# Mutating a minibinder against a Streptomyces DUF4259 protein

The target is a DUF4259 domain-containing protein from Streptomyces.

Target sequence: MESESPFWNDLLKLRDPAWTDPTEAQQRKLTQDVRRLADALGGEIWSRAEEIAELTDMPAARETVIAHAPDRHLATLRALRAVKDAADAAADDTARKAGQIGAGYPQLGRAWNITRQAARLRWPGAVSVISPASNREPRHFEMYGGEARVAFHPEFGGWWWVATAANRKRGEAPEDVTYDTSEEAAAAAGVFLAANTDEGAST

Starting binder: MKRRIEVYNSDGNRLVVEAEPETSFEELKELAEKLAAEFGLRAAELGAKRRRNANGELVRVRLFDFFNPDGSLLKESITAFVEED

Every structure and binding outcome here is a computed prediction, not a measurement.

## Leu15→Arg/Leu73→Gln/Phe81→Asn

In the starting binder, our first reference, Leu15 on strand 2 touches target Leu12, and Phe81 on strand 6 lies against target His153, Glu155 and Phe156. Loop residue Leu73 nestles against target Glu147, Ala148 and Val162, with a backbone hydrogen bond to Glu147.

Computed binding goes down, and the reference stays. The mutant has no reliable placement on the target. Making three hydrophobic side chains polar probably costs packing, though the blame cannot be divided.

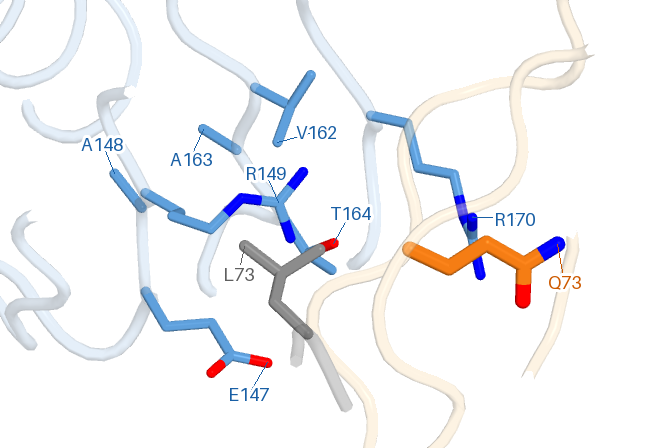
Leu73→Gln overlaid on the earlier pose near target Glu147, Ala148 and Val162, with the old side chain gray, the new one orange and target residues blue. Here and below, any dashes link polar atoms that lie close in one sampled model; only those that persist from model to model count as bonds in the text.

## Leu73→Arg

Here only binder Leu73 changes, at its contact with target Glu147, Ala148 and Val162.

The mutation is predicted to destabilize the complex and is dropped. No dependable pose emerges. Arginine could in principle pair with Glu147, but the nonpolar Ala148 and Val162 seem better served by leucine.

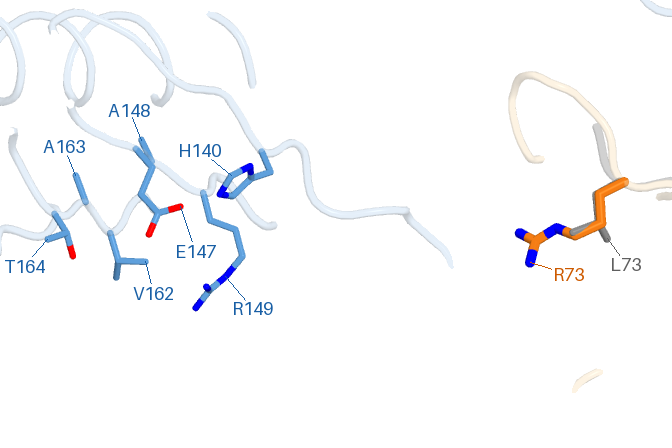
Leu73→Arg beside target Glu147, Ala148, Arg149 and Val162.

## Leu46→Val/Phe67→Pro/Leu73→Phe

Binder Leu46, in a loop, contacts target Val162 and Arg170. Phe67 on strand 5 also leans on Arg170, while Leu73 shares Val162.

This combination lowers computed binding and is set aside. Its position on the target is uncertain. Proline removes a backbone NH and often disrupts strands, valine shortens the reach, and phenylalanine may crowd the leucine site, so any of them could be responsible.

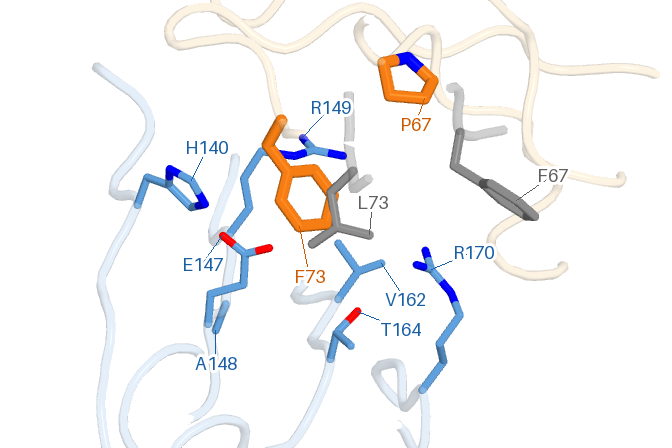
Leu73→Phe and Phe67→Pro with target Glu147, Ala148, Val162 and Arg170.

## Asn9→His

The binder's Asn9, on strand 1, hydrogen bonds to a target residue that also happens to be Asn9.

Histidine is predicted to stabilize the complex, and this mutant becomes the reference. His9 makes no consistent target contact, the binder shifts, and its Phe39 leaves target Trp8. These losses do not explain the gain, although the shifted pose may fit better overall.

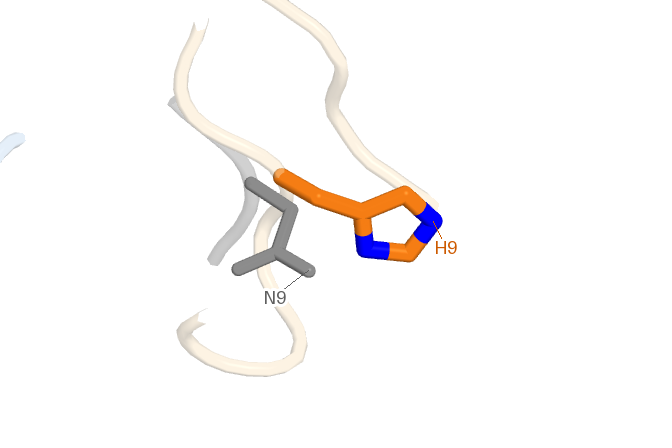
Asn9→His, with the old binder overlaid on the new pose and no target residue near enough to draw.

## Phe67→Glu

In the new reference, binder Phe67 only grazes target Arg170.

Computed binding goes up, so Glu67 is carried forward. It forms a salt bridge with Arg170. The likely benefit is that a marginal aromatic contact gives way to a carboxylate matching the arginine's positive charge.

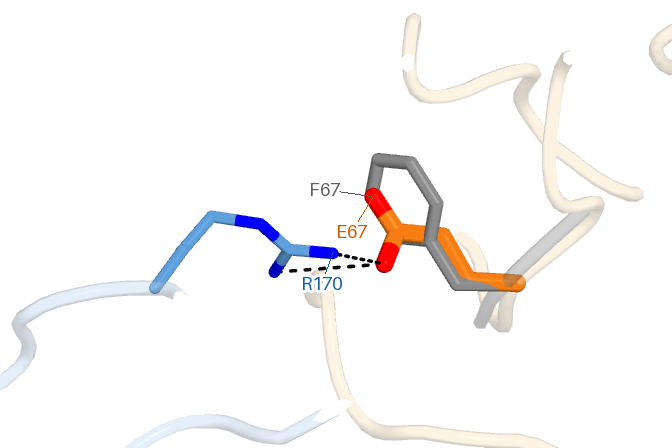
Phe67→Glu next to target Arg170.

## Arg50→Tyr/Asp65→Glu/Leu74→Phe

Binder Arg50, on strand 4, holds target Asp176 through packing, a salt bridge and a backbone hydrogen bond. Asp65 on strand 5 forms a salt bridge with target Arg149, which also bonds to the backbone of binder loop residue Leu74.

The prediction is a strongly destabilized complex, and the reference is unchanged. With no trustworthy pose, the cause is open. Tyrosine cannot replace arginine's charge, and the longer glutamate might misalign the Arg149 pairing.

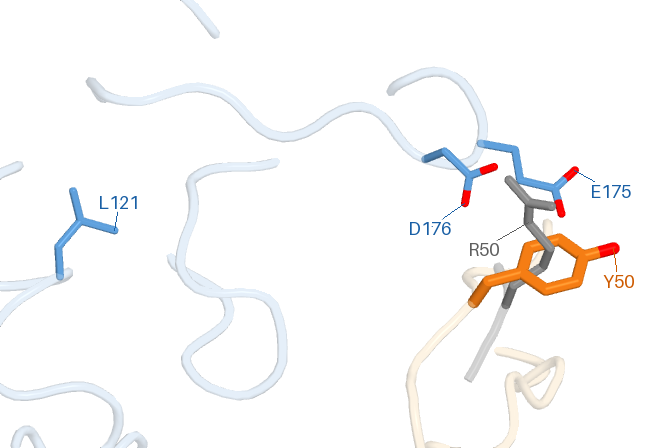
Arg50→Tyr with target Leu121, Glu175 and Asp176.

## Leu46→Arg/Arg50→Lys/Leu74→Glu

Binder Leu46 now rests against target Val162 and Glu172. Arg50 pairs with target Asp176, and Leu74 bonds through its backbone to target Arg149.

Computed binding falls, and none of these is kept. Arg46 gains a salt bridge to Glu172 and contact with target Trp160, but sits near the positive target Arg170. Lys50 merely brushes Asp176. Glu74 retains its backbone bond, while binder Glu76 loses its own to Arg149. Repulsion and the lost bonds plausibly outweigh the new charge pair.

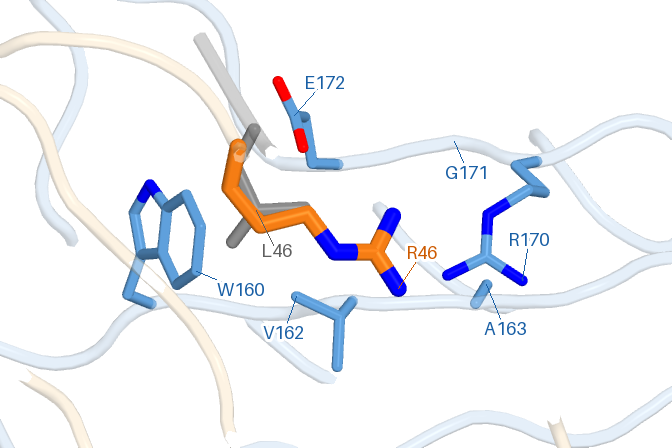
Leu46→Arg among target Trp160, Val162, Arg170 and Glu172.

## Arg50→Tyr/Ser72→Tyr/Leu73→Lys

Binder Arg50 engages target Asp176, loop residue Ser72 lightly touches target Glu147, and Leu73 covers the target patch around Ala148 and Val162.

Computed binding drops sharply, leaving the reference in place. The mutant cannot be placed reliably. The result fits a preference for leucine at 73 and echoes the earlier Tyr50 mutant, but it isolates neither mutation.

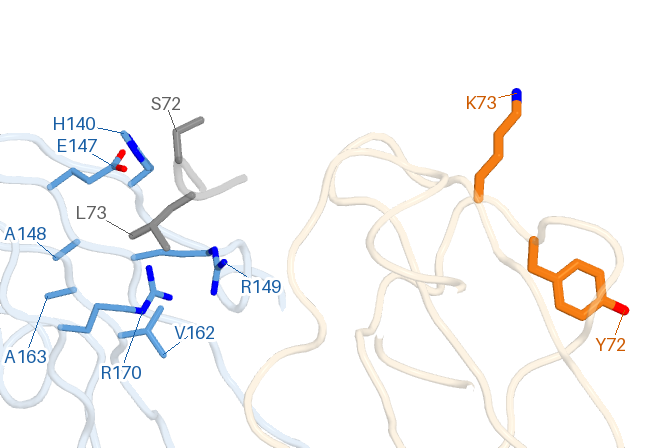
Leu73→Lys and Ser72→Tyr overlaid on the earlier pose near target Glu147, Ala148 and Val162.

## Gly47→Lys

Gly47, in the binder loop before strand 4, makes a backbone hydrogen bond to target Glu172.

The complex is predicted to be stabilized, and Lys47 joins the reference. It keeps that bond and lies along target Glu172, Pro174 and Glu175. A long, positive side chain probably suits this acidic loop, offering surface that glycine lacks.

Other contacts adjust too. Binder Ala48 gains a backbone-to-backbone bond with target Asp176, and Lys49 contacts Asp176 while losing its bond to target Val177. Binder Tyr8 trades a hydrogen bond to target Glu155 for contact with Pro154, and binder Thr79 eases away from target His153.

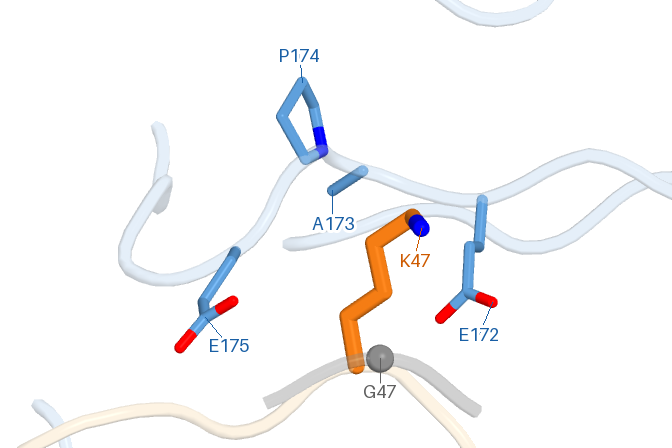
Gly47→Lys alongside target Glu172, Ala173, Pro174 and Glu175.

## His9→Asn/Arg51→Lys/Asp65→Tyr

Binder His9 has no regular partner, Arg51 on strand 4 leans on target Phe156, and Asp65 pairs with target Arg149.

Together these mutations are predicted to destabilize the complex greatly, so they are discarded. The pose shifts, with the restored Asn9 contacting target Asn9 and Leu12. Lys51 keeps Phe156 and forms a salt bridge to target Glu155. Tyr65 abandons Arg149 for target Val162 and Arg170, and binder Lys47 loses target Pro174 and Glu175. Losing the Arg149 salt bridge and undoing the helpful His9 mutation are both plausible causes.

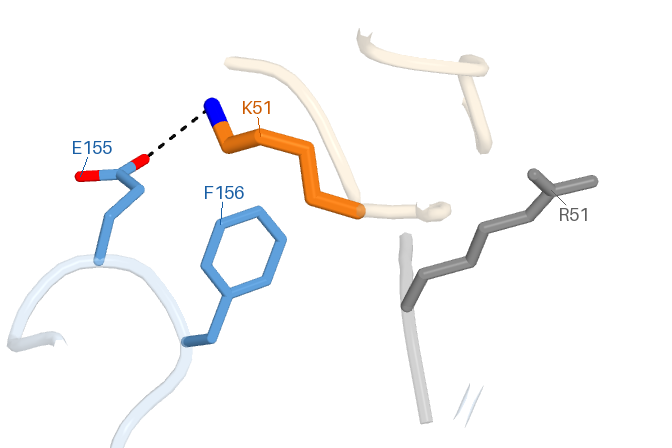
Arg51→Lys with target Glu155 and Phe156.

## Lys49→Arg/Arg50→His/Lys75→Arg

Binder Lys49, on strand 4, contacts target Phe156, Trp160 and Asp176 through Thr178, and hydrogen bonds to the Pro174 backbone. Arg50 pairs with target Asp176, and loop residue Lys75 touches target His140.

Computed binding rises, and all three mutations enter the reference. Arg49 stays against both aromatic rings and bonds to the backbones of Pro174 and Val177. His50 exchanges the Asp176 salt bridge for a hydrogen bond, keeping the packing and backbone bond, and Arg75 still touches His140.

The gain comes despite the loss of binder Lys47's contact with Pro174, Ala48's bond to Asp176 and Arg60's salt bridge to target Glu175. The extra hydrogen bond donors of Arg49 may be the reason, but this mutant cannot assign the credit.

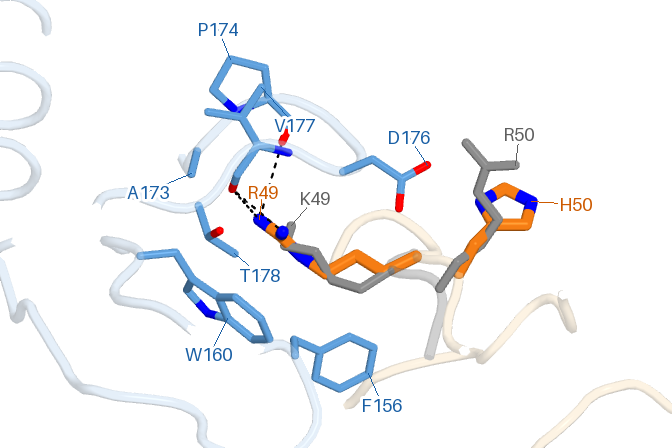
Lys49→Arg and Arg50→His with target Phe156, Trp160, Pro174, Asp176 and Val177.

## Ser77→Ala

Binder Ser77, in the loop before strand 6, makes only glancing contact with target Pro138, Arg149, Ala151 and His153.

Computed binding goes down steeply, so serine stays. The mutant has no convincing pose, and such faint contacts do not explain so large an effect. Perhaps the hydroxyl helps shape the loop that presents binder Leu73.

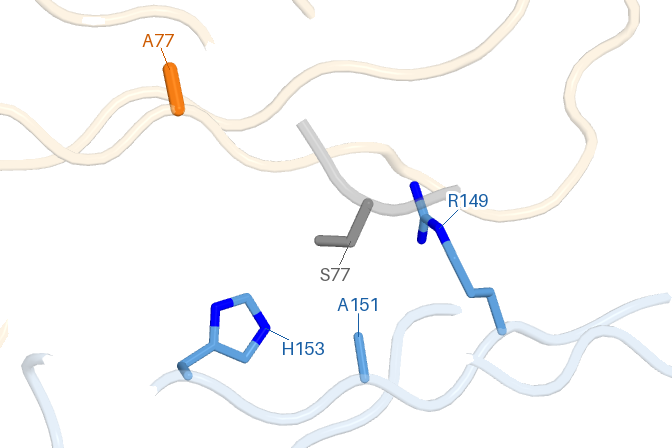
Ser77→Ala overlaid on the earlier pose near target Arg149, Ala151 and His153.

## Arg49→Phe

Binder Arg49 lies against target Phe156, Trp160 and Asp176 while hydrogen bonding to the Pro174 and Val177 backbones.

Phenylalanine is predicted to destabilize the complex severely and is not adopted. It touches the same three residues but cannot make either hydrogen bond. Binder Arg60 regains its salt bridge to target Glu175 and Phe81 contacts target His153, while Glu76 loses its bond to target Arg149. The inference is that packing alone is insufficient at 49, even beside two aromatic rings.

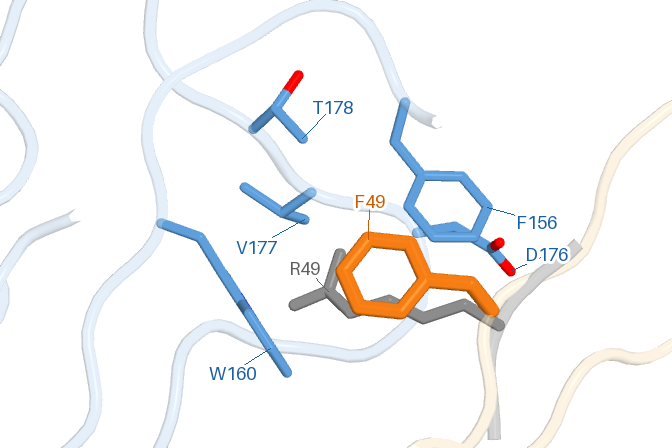
Arg49→Phe, with the old binder overlaid on the new pose near target Phe156, Trp160, Asp176 and Val177.

## Thr79→Ala

On strand 6, binder Thr79 just reaches target His153.

Computed binding declines, and threonine is retained. Ala79 has no persistent target contact, and the backbone bond from binder Glu76 to target Arg149 disappears. Threonine favors strands more than alanine does, so it may support the neighboring loop indirectly.

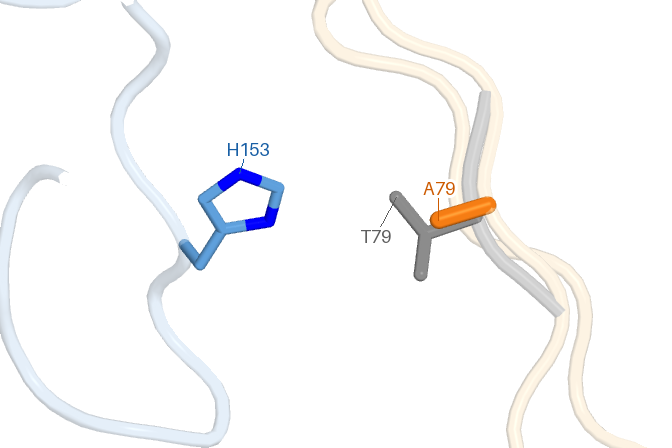
Thr79→Ala near target His153.

## Phe66→Ile

Binder Phe66, on strand 5, skims target Arg149.

Computed binding is essentially unchanged, and the reference keeps phenylalanine. Ile66 makes the same faint contact, suggesting that the interface does not need an aromatic ring here.

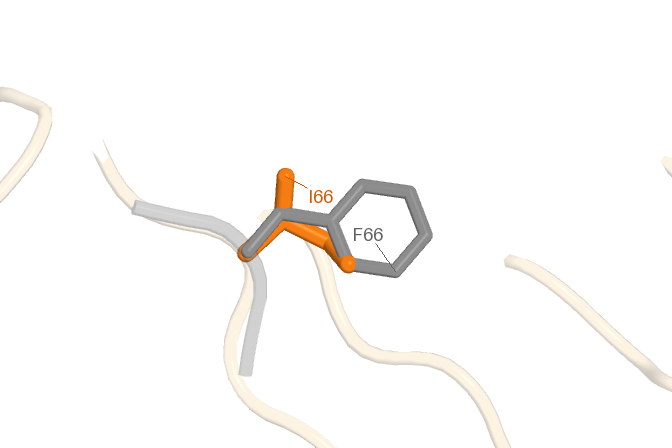
Phe66→Ile, with the old binder overlaid on the new pose and no target residue near enough to draw.

## The resulting design and what the target favors

The best design carries Asn9→His/Gly47→Lys/Lys49→Arg/Arg50→His/Phe67→Glu/Lys75→Arg. Its computed binding is far above that of the start, and its interface is predicted with confidence.

Final binder: MKRRIEVYHSDGNRLVVEAEPETSFEELKELAEKLAAEFGLRAAELKARHRRNANGELVRVRLFDFENPDGSLLRESITAFVEED

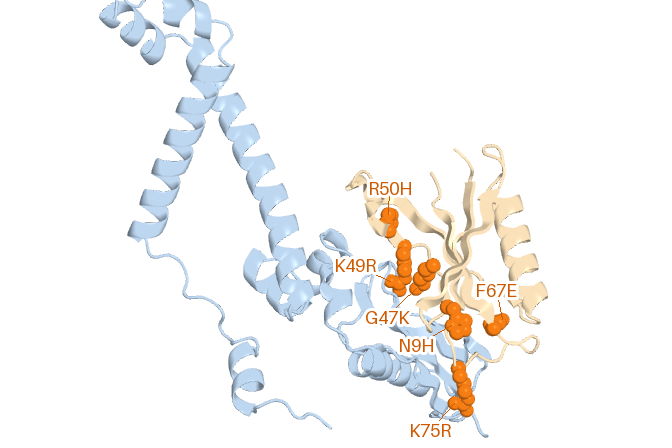
The final complex, with the target pale blue, the binder pale orange and side chains that differ from the start as orange spheres.

The predictions favor a binder that follows the target's acidic loop from Glu172 to Val177. That means a long, positive side chain at binder position 47 and an arginine at 49 that both rests on target Phe156 and Trp160 and bonds to the loop's backbone. Position 50 does well with a firm polar partner for target Asp176, though a salt bridge appears optional.

They also favor acidic residues at binder positions 65 and 67, facing target Arg149 and Arg170, and leucines at 46 and 73 against target Val162. His9, Ser77 and Thr79 are preferred in the binder despite little direct contact, while position 66 tolerates isoleucine.

The models argue against a charged replacement for Leu73, a purely hydrophobic residue at 49, and trimming Ser77 or Thr79 to alanine. More tentatively, since these come only from combined mutants, they disfavor tyrosine at 50 or 65 and a positive charge at 46, close to target Arg170.